The target is a DUF3788 family protein from a Christensenellaceae bacterium, and the chain modelled here may be only one domain of it.

Target sequence: MEKQLTDSAIYPDSSVIKQALGRHYEWYEKFMAGVSEKGLSAEWRYYNDSKSWLCKVVQKKKTVCWLSVWDTGLMLTFYFTEKTIEGINQLNI

The binder is a nanobody, a single antibody domain that reaches its target mainly through three loops, CDR1, CDR2 and CDR3. Both chains are numbered sequentially as shown.

Starting binder sequence: QVQLQESGGGLVQAGGSLRLSCAVSGITFSDYGMYWYRQAPGKQRELVAIILPEGTTHYADSAKGRFTISRDNTKNTVYLQMDNLKPEDTAVYYCNADRGFPDYWGQGTQVTVSS

Computed backbone of the complex, before any changes:
Amino acid sequence: MEKQLTDSAIYPDSSVIKQALGRHYEWYEKFMAGVSEKGLSAEWRYYNDSKSWLCKVVQKKKTVCWLSVWDTGLMLTFYFTEKTIEGINQLNI
Amino acid sequence: QVQLQESGGGLVQAGGSLRLSCAVSGITFSDYGMYWYRQAPGKQRELVAIILPEGTTHYADSAKGRFTISRDNTKNTVYLQMDNLKPEDTAVYYCNADRGFPDYWGQGTQVTVSS
Repeated sequence: MEKQLTDSAIYPDSSVIKQALGRHYEWYEKFMAGVSEKGLSAEWRYYNDSKSWLCKVVQKKKTVCWLSVWDTGLMLTFYFTEKTIEGINQLNI
Repeated sequence: QVQLQESGGGLVQAGGSLRLSCAVSGITFSDYGMYWYRQAPGKQRELVAIILPEGTTHYADSAKGRFTISRDNTKNTVYLQMDNLKPEDTAVYYCNADRGFPDYWGQGTQVTVSS
């Protein structure tokens, strides 16, 4: 797996994300529509520790999950809790 | 470069207390969930405590009521206050930082509780 969206000078608008995801772009559109439908917000920022753009999905001030773009598709990750002690960190679609 | 450095371990009598610290550099600390795990000889590594970015905490049953996890985002540091220590708390304690993949681990600090 190779991480995408690694240039801090290139904001990941829809055209940038479509180019990075190719055939997987439809899943991104459906996911973002679902985020909007549920009253959540999504925020792309470049993070120096990951050297990539990541999307933070937020309900009010609480982070719900993170979205990252890879050459193999989208990765959705959540904070690990006691109820998910087996190390939940992706739902690949 | 990401670094997690545990400290505060040592030898303590049963019923005593220790405070572990984990100093973190090279990440956006405030976005990470912070975790304490422990591993006793011959046993699998087990979760002890969780503190999420907004301050929500979770504890393993063995730690509830005796251990308190806290974090200071201005110092990029997570803490584990361990009170009323028991011999069965003897283990190497590891801190872990997670925001999905990848996560990061410290090298661990030994805690030894004598009877």

The site combines β-strand residues of the target, among them the aromatics W66 and W70, with loop residues such as the acidic D49 and the aromatic Y79. In the starting model, binder D31 in CDR1 forms a salt bridge with target K56 and lies against W66, while R99 in CDR3 pairs with D49 and also covers W66. Binder F101, also in CDR3, rests on W70. CDR2 contributes L52 and P53 against Y79, and I50 against T81. Structures and rankings alike are computed, not measured, and either could be wrong. In what follows, each candidate is compared with the parent, the best design up to that point.

The first candidate carries T28F in CDR1 and I50R in CDR2. In the parent, T28 makes a backbone hydrogen bond to target D49, and I50 sits against T81. The pair ranks level with the parent, which is kept. F28 now lies on R45 and Y47 but gives up the bond to D49, while R50 stays on T81. One plausible reading is an even trade, with aromatic contact replacing a polar one.

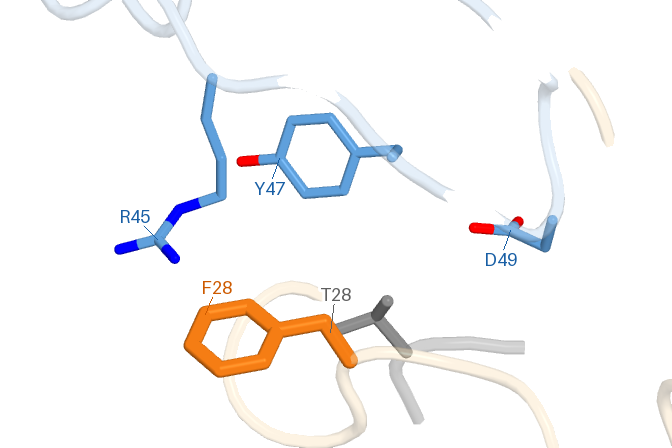
Binder T28F in close-up, with the old side chain gray, the new one orange and target residues R45, Y47 and D49 blue. In every panel, a dashed line is a polar contact in that particular model; the discussion ignores those that don't recur across predictions.

Another candidate combines Y32L in CDR1 with D98T in CDR3. Y32 hydrogen-bonds to target D49, and D98 lies lightly against Y79 and F80. This candidate outperforms the parent in silico and replaces it, so L32 and T98 are carried forward. Both new side chains make only light contact with Y79, and the hydrogen bonds from Y32 and T28 to D49 are gone. Elsewhere, R99 gains a backbone hydrogen bond to W66, and F101 reaches T77. The gain may come partly from removing the charge of D98 beside aromatic residues, but the two changes are not separated.

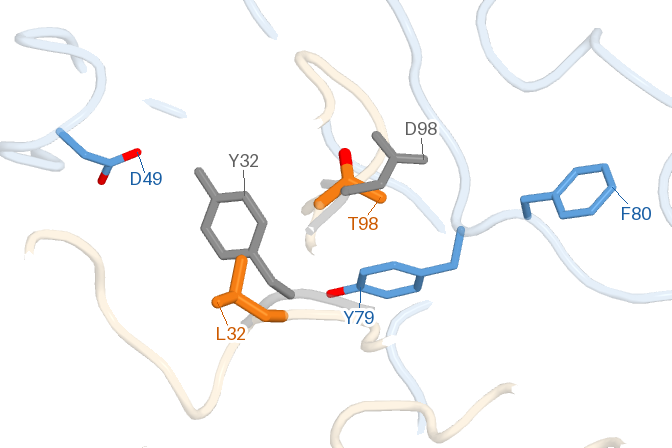
Binder changes Y32L and D98T, shown with target residues D49, Y79 and F80.

T28I in CDR1 is then paired with P53G in CDR2. In the parent, T28 only grazes target Y47, and P53 rests on Y79. The score puts this candidate far behind, a large predicted loss, and the parent stands. I28 does settle on R45 and Y47, and G53 makes a backbone hydrogen bond to Y79, but I50 loses T81 and R99 loses its bond to W66. Glycine has no side chain with which to replace proline's contact and is more flexible, which may contribute; the pairing leaves the blame unassigned.

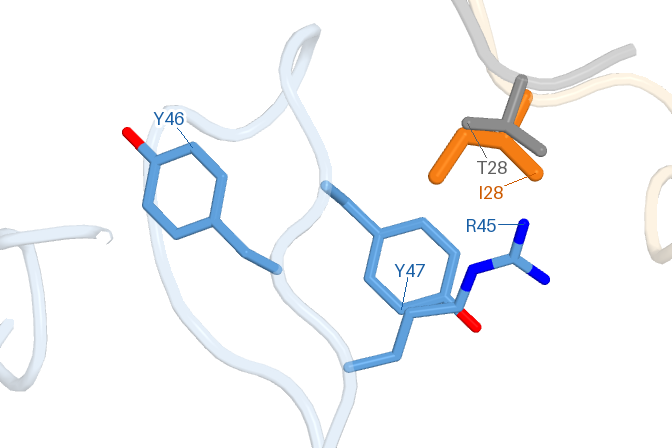
Binder T28I beside target residues R45, Y46 and Y47.

G33F is a single change in CDR1. G33 has no side chain and comes only slightly near target Y79. The candidate scores on a par with the parent, which remains in place. F33 covers T63, C65, W66, F78 and Y79, a broad new contact, but the binder shifts on the target. Y35 loses its contacts with F80, and D31 loses its backbone bond to Y79, while T28 regains hydrogen bonds to D49. The new aromatic contact is probably offset by what the shift costs.

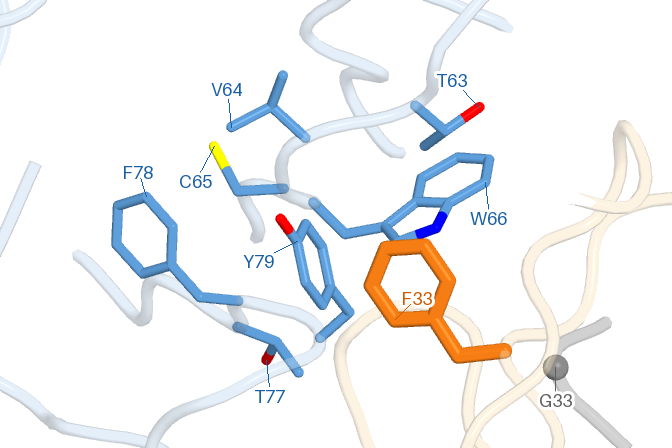
Binder G33F facing target residues T63, V64, C65, W66, T77, F78 and Y79.

The same G33F is also tried together with L32Y, which restores the tyrosine of the starting design. In the parent, L32 and G33 each make only slight contact with target Y79. This candidate is superior by the score and becomes the parent, carrying Y32, F33 and T98. F33 lies on T63, W66, F78 and Y79, while Y32 touches D49 lightly. The binder shifts again, and Y35 now hydrogen-bonds to the backbone of Y79. Since G33F alone is neutral beside L32, the phenylalanine seems to pay off in company with Y32, perhaps because tyrosine is better suited than leucine to the polar surroundings of D49.

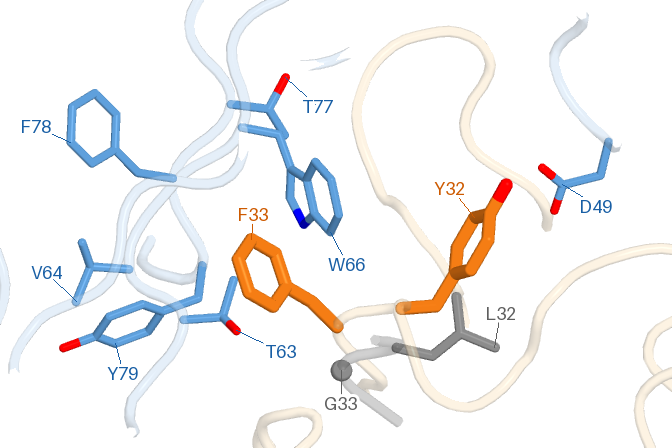
Binder changes L32Y and G33F, with target residues D49, T63, V64, W66, T77, F78 and Y79.

Two aromatic positions change together in F33G, in CDR1, and F101L, in CDR3. F33 covers target T63, W66, F78 and Y79, and F101 covers M1, W70 and M75. The candidate is predicted to weaken binding severely, and the parent is retained. G33 is left with a slight touch on Y79, and L101 keeps only M75. Lost aromatic surface is the likely cause, although the result cannot be divided between the two positions.

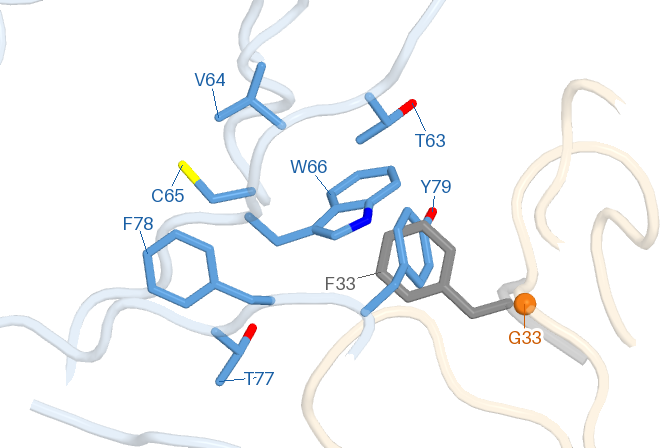
Binder F33G, with target residues T63, V64, C65, W66, T77, F78 and Y79.

I27V in CDR1 and I50M in CDR2 are both swaps between hydrophobic residues. In the parent, I27 lightly touches target D49, and I50 lightly touches Y79 and T84. The candidate ranks far worse, so the parent is unchanged. V27 keeps its slight contact, and M50 actually lies more fully on Y79 and T84, while binder H58 loses Y79. That one lost contact hardly accounts for so large a predicted drop, which remains unexplained.

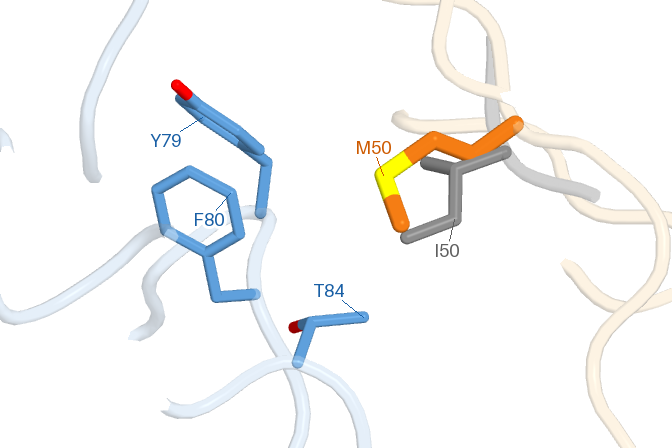
Binder I50M near target residues Y79, F80 and T84.

T98N, in CDR3, exchanges one small polar residue for another. T98 makes a slight contact with target T77. The change brings a predicted gain and is carried forward, so the parent now has N98. The new side chain touches T77 and F78, still only lightly. Asparagine's larger polar group may suit the edge of this strand, but the modelled contacts explain little of the improvement.

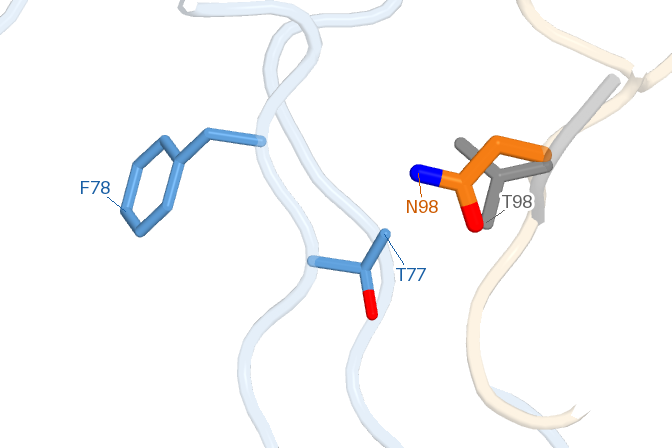
Binder T98N next to target residues T77 and F78.

D31A in CDR1 and R99V in CDR3 remove two charged side chains at once. D31 forms a salt bridge with target K56, makes a backbone hydrogen bond to W66 and lies against that tryptophan. R99 forms a salt bridge with D49 and covers L54 and W66. The candidate underperforms badly in silico, and the parent stays. The model gives no reliable placement for it, so new contacts cannot be read. Neither alanine nor valine can form a salt bridge, a likely factor, though the losses at the two positions are not told apart.

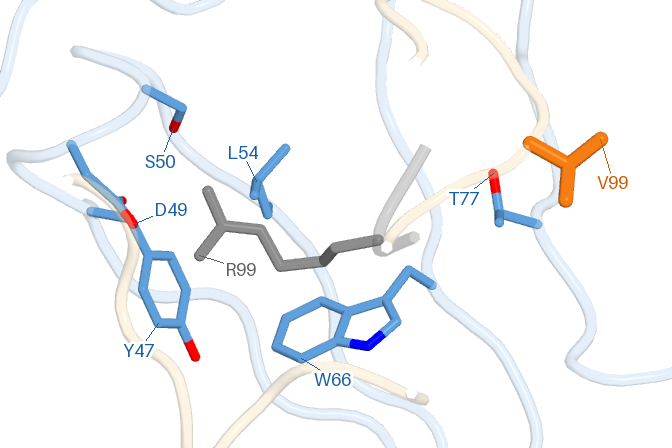
Binder R99V, with the variant laid onto the parent's placement, near target residues Y47, D49, S50, L54, W66 and T77.

F33S and F101P replace the same two aromatics with other residues. F33 covers target T63, W66, T77, F78 and Y79, and F101 again covers M1, W70 and M75. By the score this candidate is inferior by a wide margin, and nothing is carried forward. Its placement is too uncertain for contacts to be described. Serine is small and polar, and proline is smaller than phenylalanine and rigid, so neither is likely to replace the lost aromatic surface.

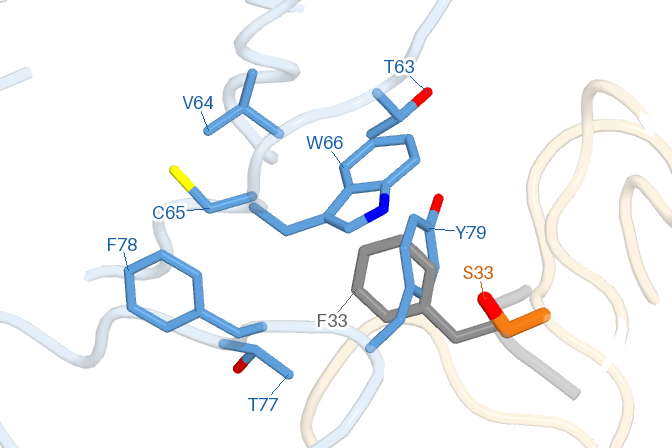
Binder F33S, with target residues T63, V64, C65, W66, T77, F78 and Y79.

L52N in CDR2 is joined by R99Y in CDR3. L52 rests on target K62 and Y79, while R99 pairs with D49 and covers L54 and W66. The result is another large predicted loss, and the parent holds. The binder is modelled in a different place, with N52 grazing S8 and A9, and Y99 on N48, to which its backbone also hydrogen-bonds. Tyrosine has no positive charge to offer D49, and asparagine is less hydrophobic than leucine; either could loosen the original arrangement.

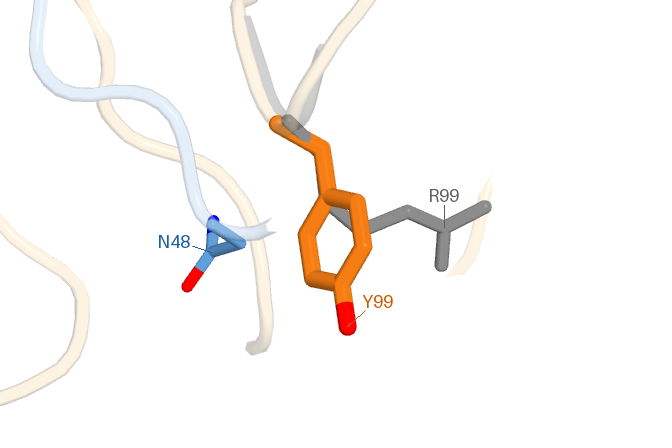
Binder R99Y, with the old binder laid onto the new placement, beside target residue N48.

R99K tests position 99 in CDR3 on its own. The parent's R99 forms the salt bridge with target D49 and lies on L54 and W66. The candidate ranks worse, a plain loss rather than a collapse, and arginine is kept. K99 retains all of those contacts, and Y32 even gains a hydrogen bond to D49. Positive charge alone therefore seems insufficient; arginine's larger, flatter charged group may serve the acid and the tryptophan better together.

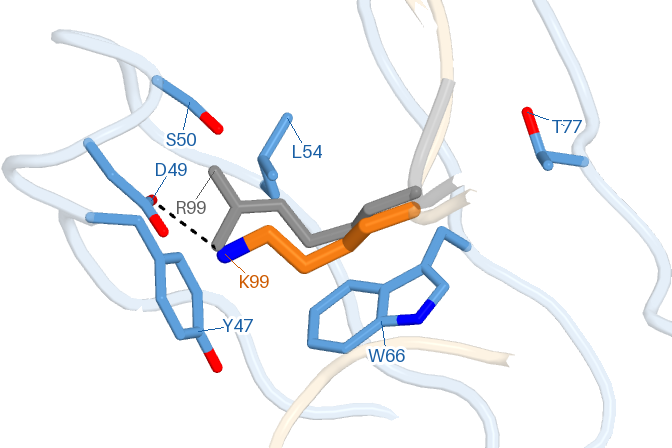
Binder R99K, with target residues Y47, D49, S50, L54, W66 and T77.

L52Q in CDR2 comes with G100K in CDR3. L52 covers target K62 and Y79, and G100 makes a slight contact with T77. The candidate is predicted to bind much more weakly, and the parent is untouched. No dependable placement emerges, so its contacts stay unknown. Glutamine gives up leucine's hydrophobic character, and lysine puts a long charged chain where there was none; either or both could be at fault.

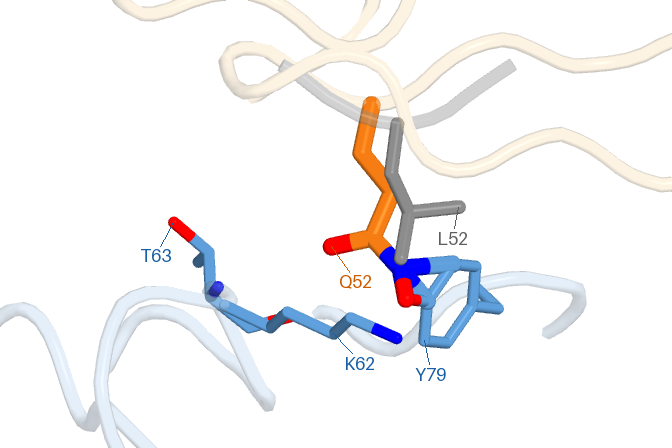
Binder L52Q near target residues K62, T63 and Y79.

D31S in CDR1 and G100A in CDR3 are both modest in size. D31 has its salt bridge with target K56, plus a backbone hydrogen bond and side-chain contact to W66; G100 lightly touches T77. This candidate is predicted to strengthen binding and becomes the parent, with S31 and A100 carried forward. S31 loses K56 but keeps both links to W66, while A100 lightly touches L54, S68 and T77. Binder T28 also reaches Y47, and E54 in CDR2 hydrogen-bonds to T63. The salt bridge to K56 appears dispensable in this combination, but the gain cannot be assigned to either change.

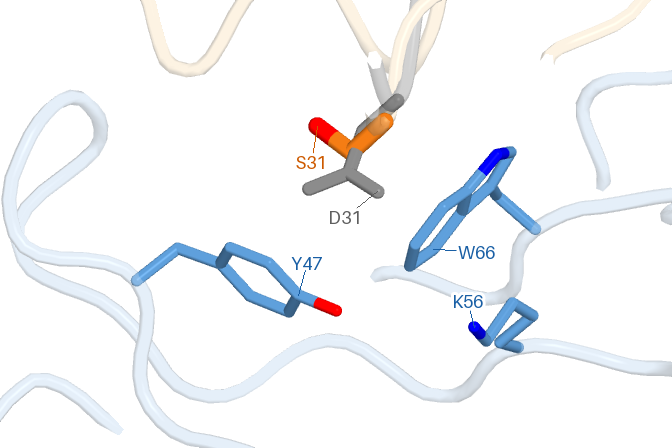
Binder D31S, with target residues Y47, K56 and W66.

F33P changes the CDR1 aromatic alone. F33 lies across target T63, W66, F78 and Y79. The candidate falls far below the parent in the predicted ranking, and F33 stays. P33 retains only Y79. S31 no longer rests on W66, Y35 loses its hydrogen bond to the backbone of Y79, and P53 loses T63; new contacts from H58 to T81 and A100 to L54 do not make up for this. Proline's smaller, non-aromatic ring and its rigidity are both plausible reasons.

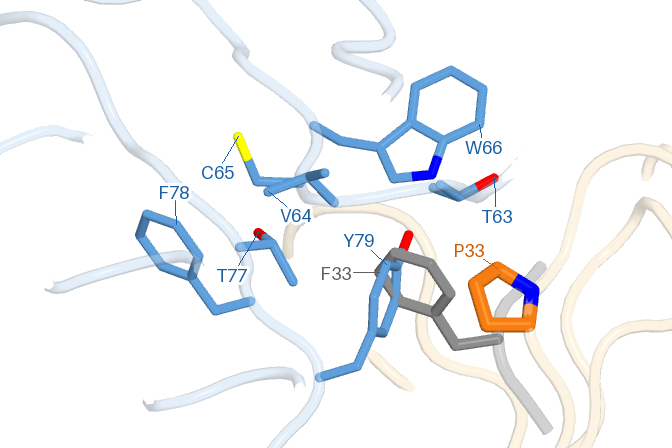
Binder F33P, with target residues T63, V64, C65, W66, T77, F78 and Y79.

S31A removes the hydroxyl group at position 31 in CDR1. S31 makes a backbone hydrogen bond to target W66 and lies against it. The score barely separates the candidate from the parent, which is kept. A31 still rests on W66, though the backbone bond is no longer seen. The serine hydroxyl seems to matter little here.

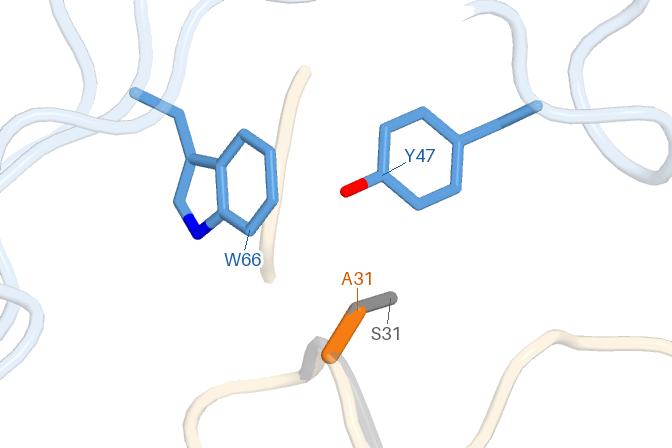
Binder S31A beside target residues Y47 and W66.

The best design overall is therefore the parent with S31, F33, N98 and A100, four changes from the start, and it ranks far better than the starting design.

Final binder sequence: QVQLQESGGGLVQAGGSLRLSCAVSGITFSSYFMYWYRQAPGKQRELVAIILPEGTTHYADSAKGRFTISRDNTKNTVYLQMDNLKPEDTAVYYCNANRAFPDYWGQGTQVTVSS

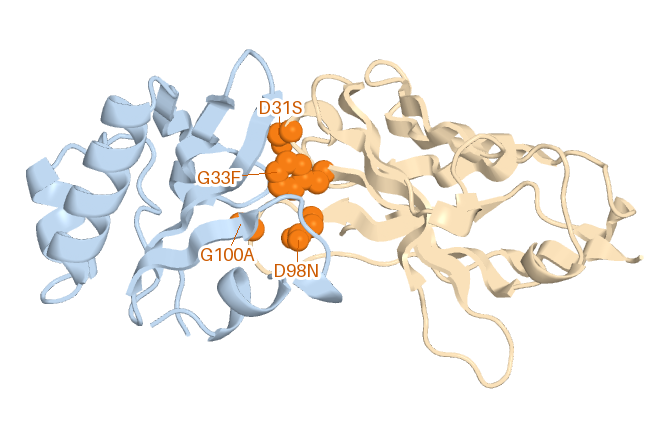
The whole final complex, with the target pale blue, the binder pale orange and the side chains that differ from the start as orange spheres.

What the predictions favor for this target is an aromatic core flanked by a well-matched charge. Position 33 in CDR1 is the clearest case: phenylalanine spreads over T63, W66, F78 and Y79, and proline alone costs a great deal. Glycine and serine also fare badly there, though only alongside changes at F101. Phenylalanine was neutral beside L32, so its neighbor matters.

Position 99 in CDR3 wants arginine, facing D49 and W66. Lysine is worse by itself, and valine and tyrosine appear only in candidates that fail heavily alongside other changes. F101 covers M1, W70 and M75 and is best left aromatic, with the reservation that leucine and proline were tried there only while F33 was also lost. L52 in CDR2, against K62 and Y79, likewise looks best kept hydrophobic, since asparagine and glutamine both occur in strongly losing pairs.

Other positions ask for less. Position 31 tolerates small residues against W66, with serine and alanine nearly equal, and the salt bridge to K56 does not appear essential. Position 98 favors a small, uncharged polar residue, asparagine over threonine. Alanine is accepted at position 100, while lysine there is suspect. The things to avoid are trimming the aromatic contacts, replacing R99, and making L52 polar. Changes at I27, I50 and P53 also call for caution, because they appear in large predicted losses whose causes remain unresolved.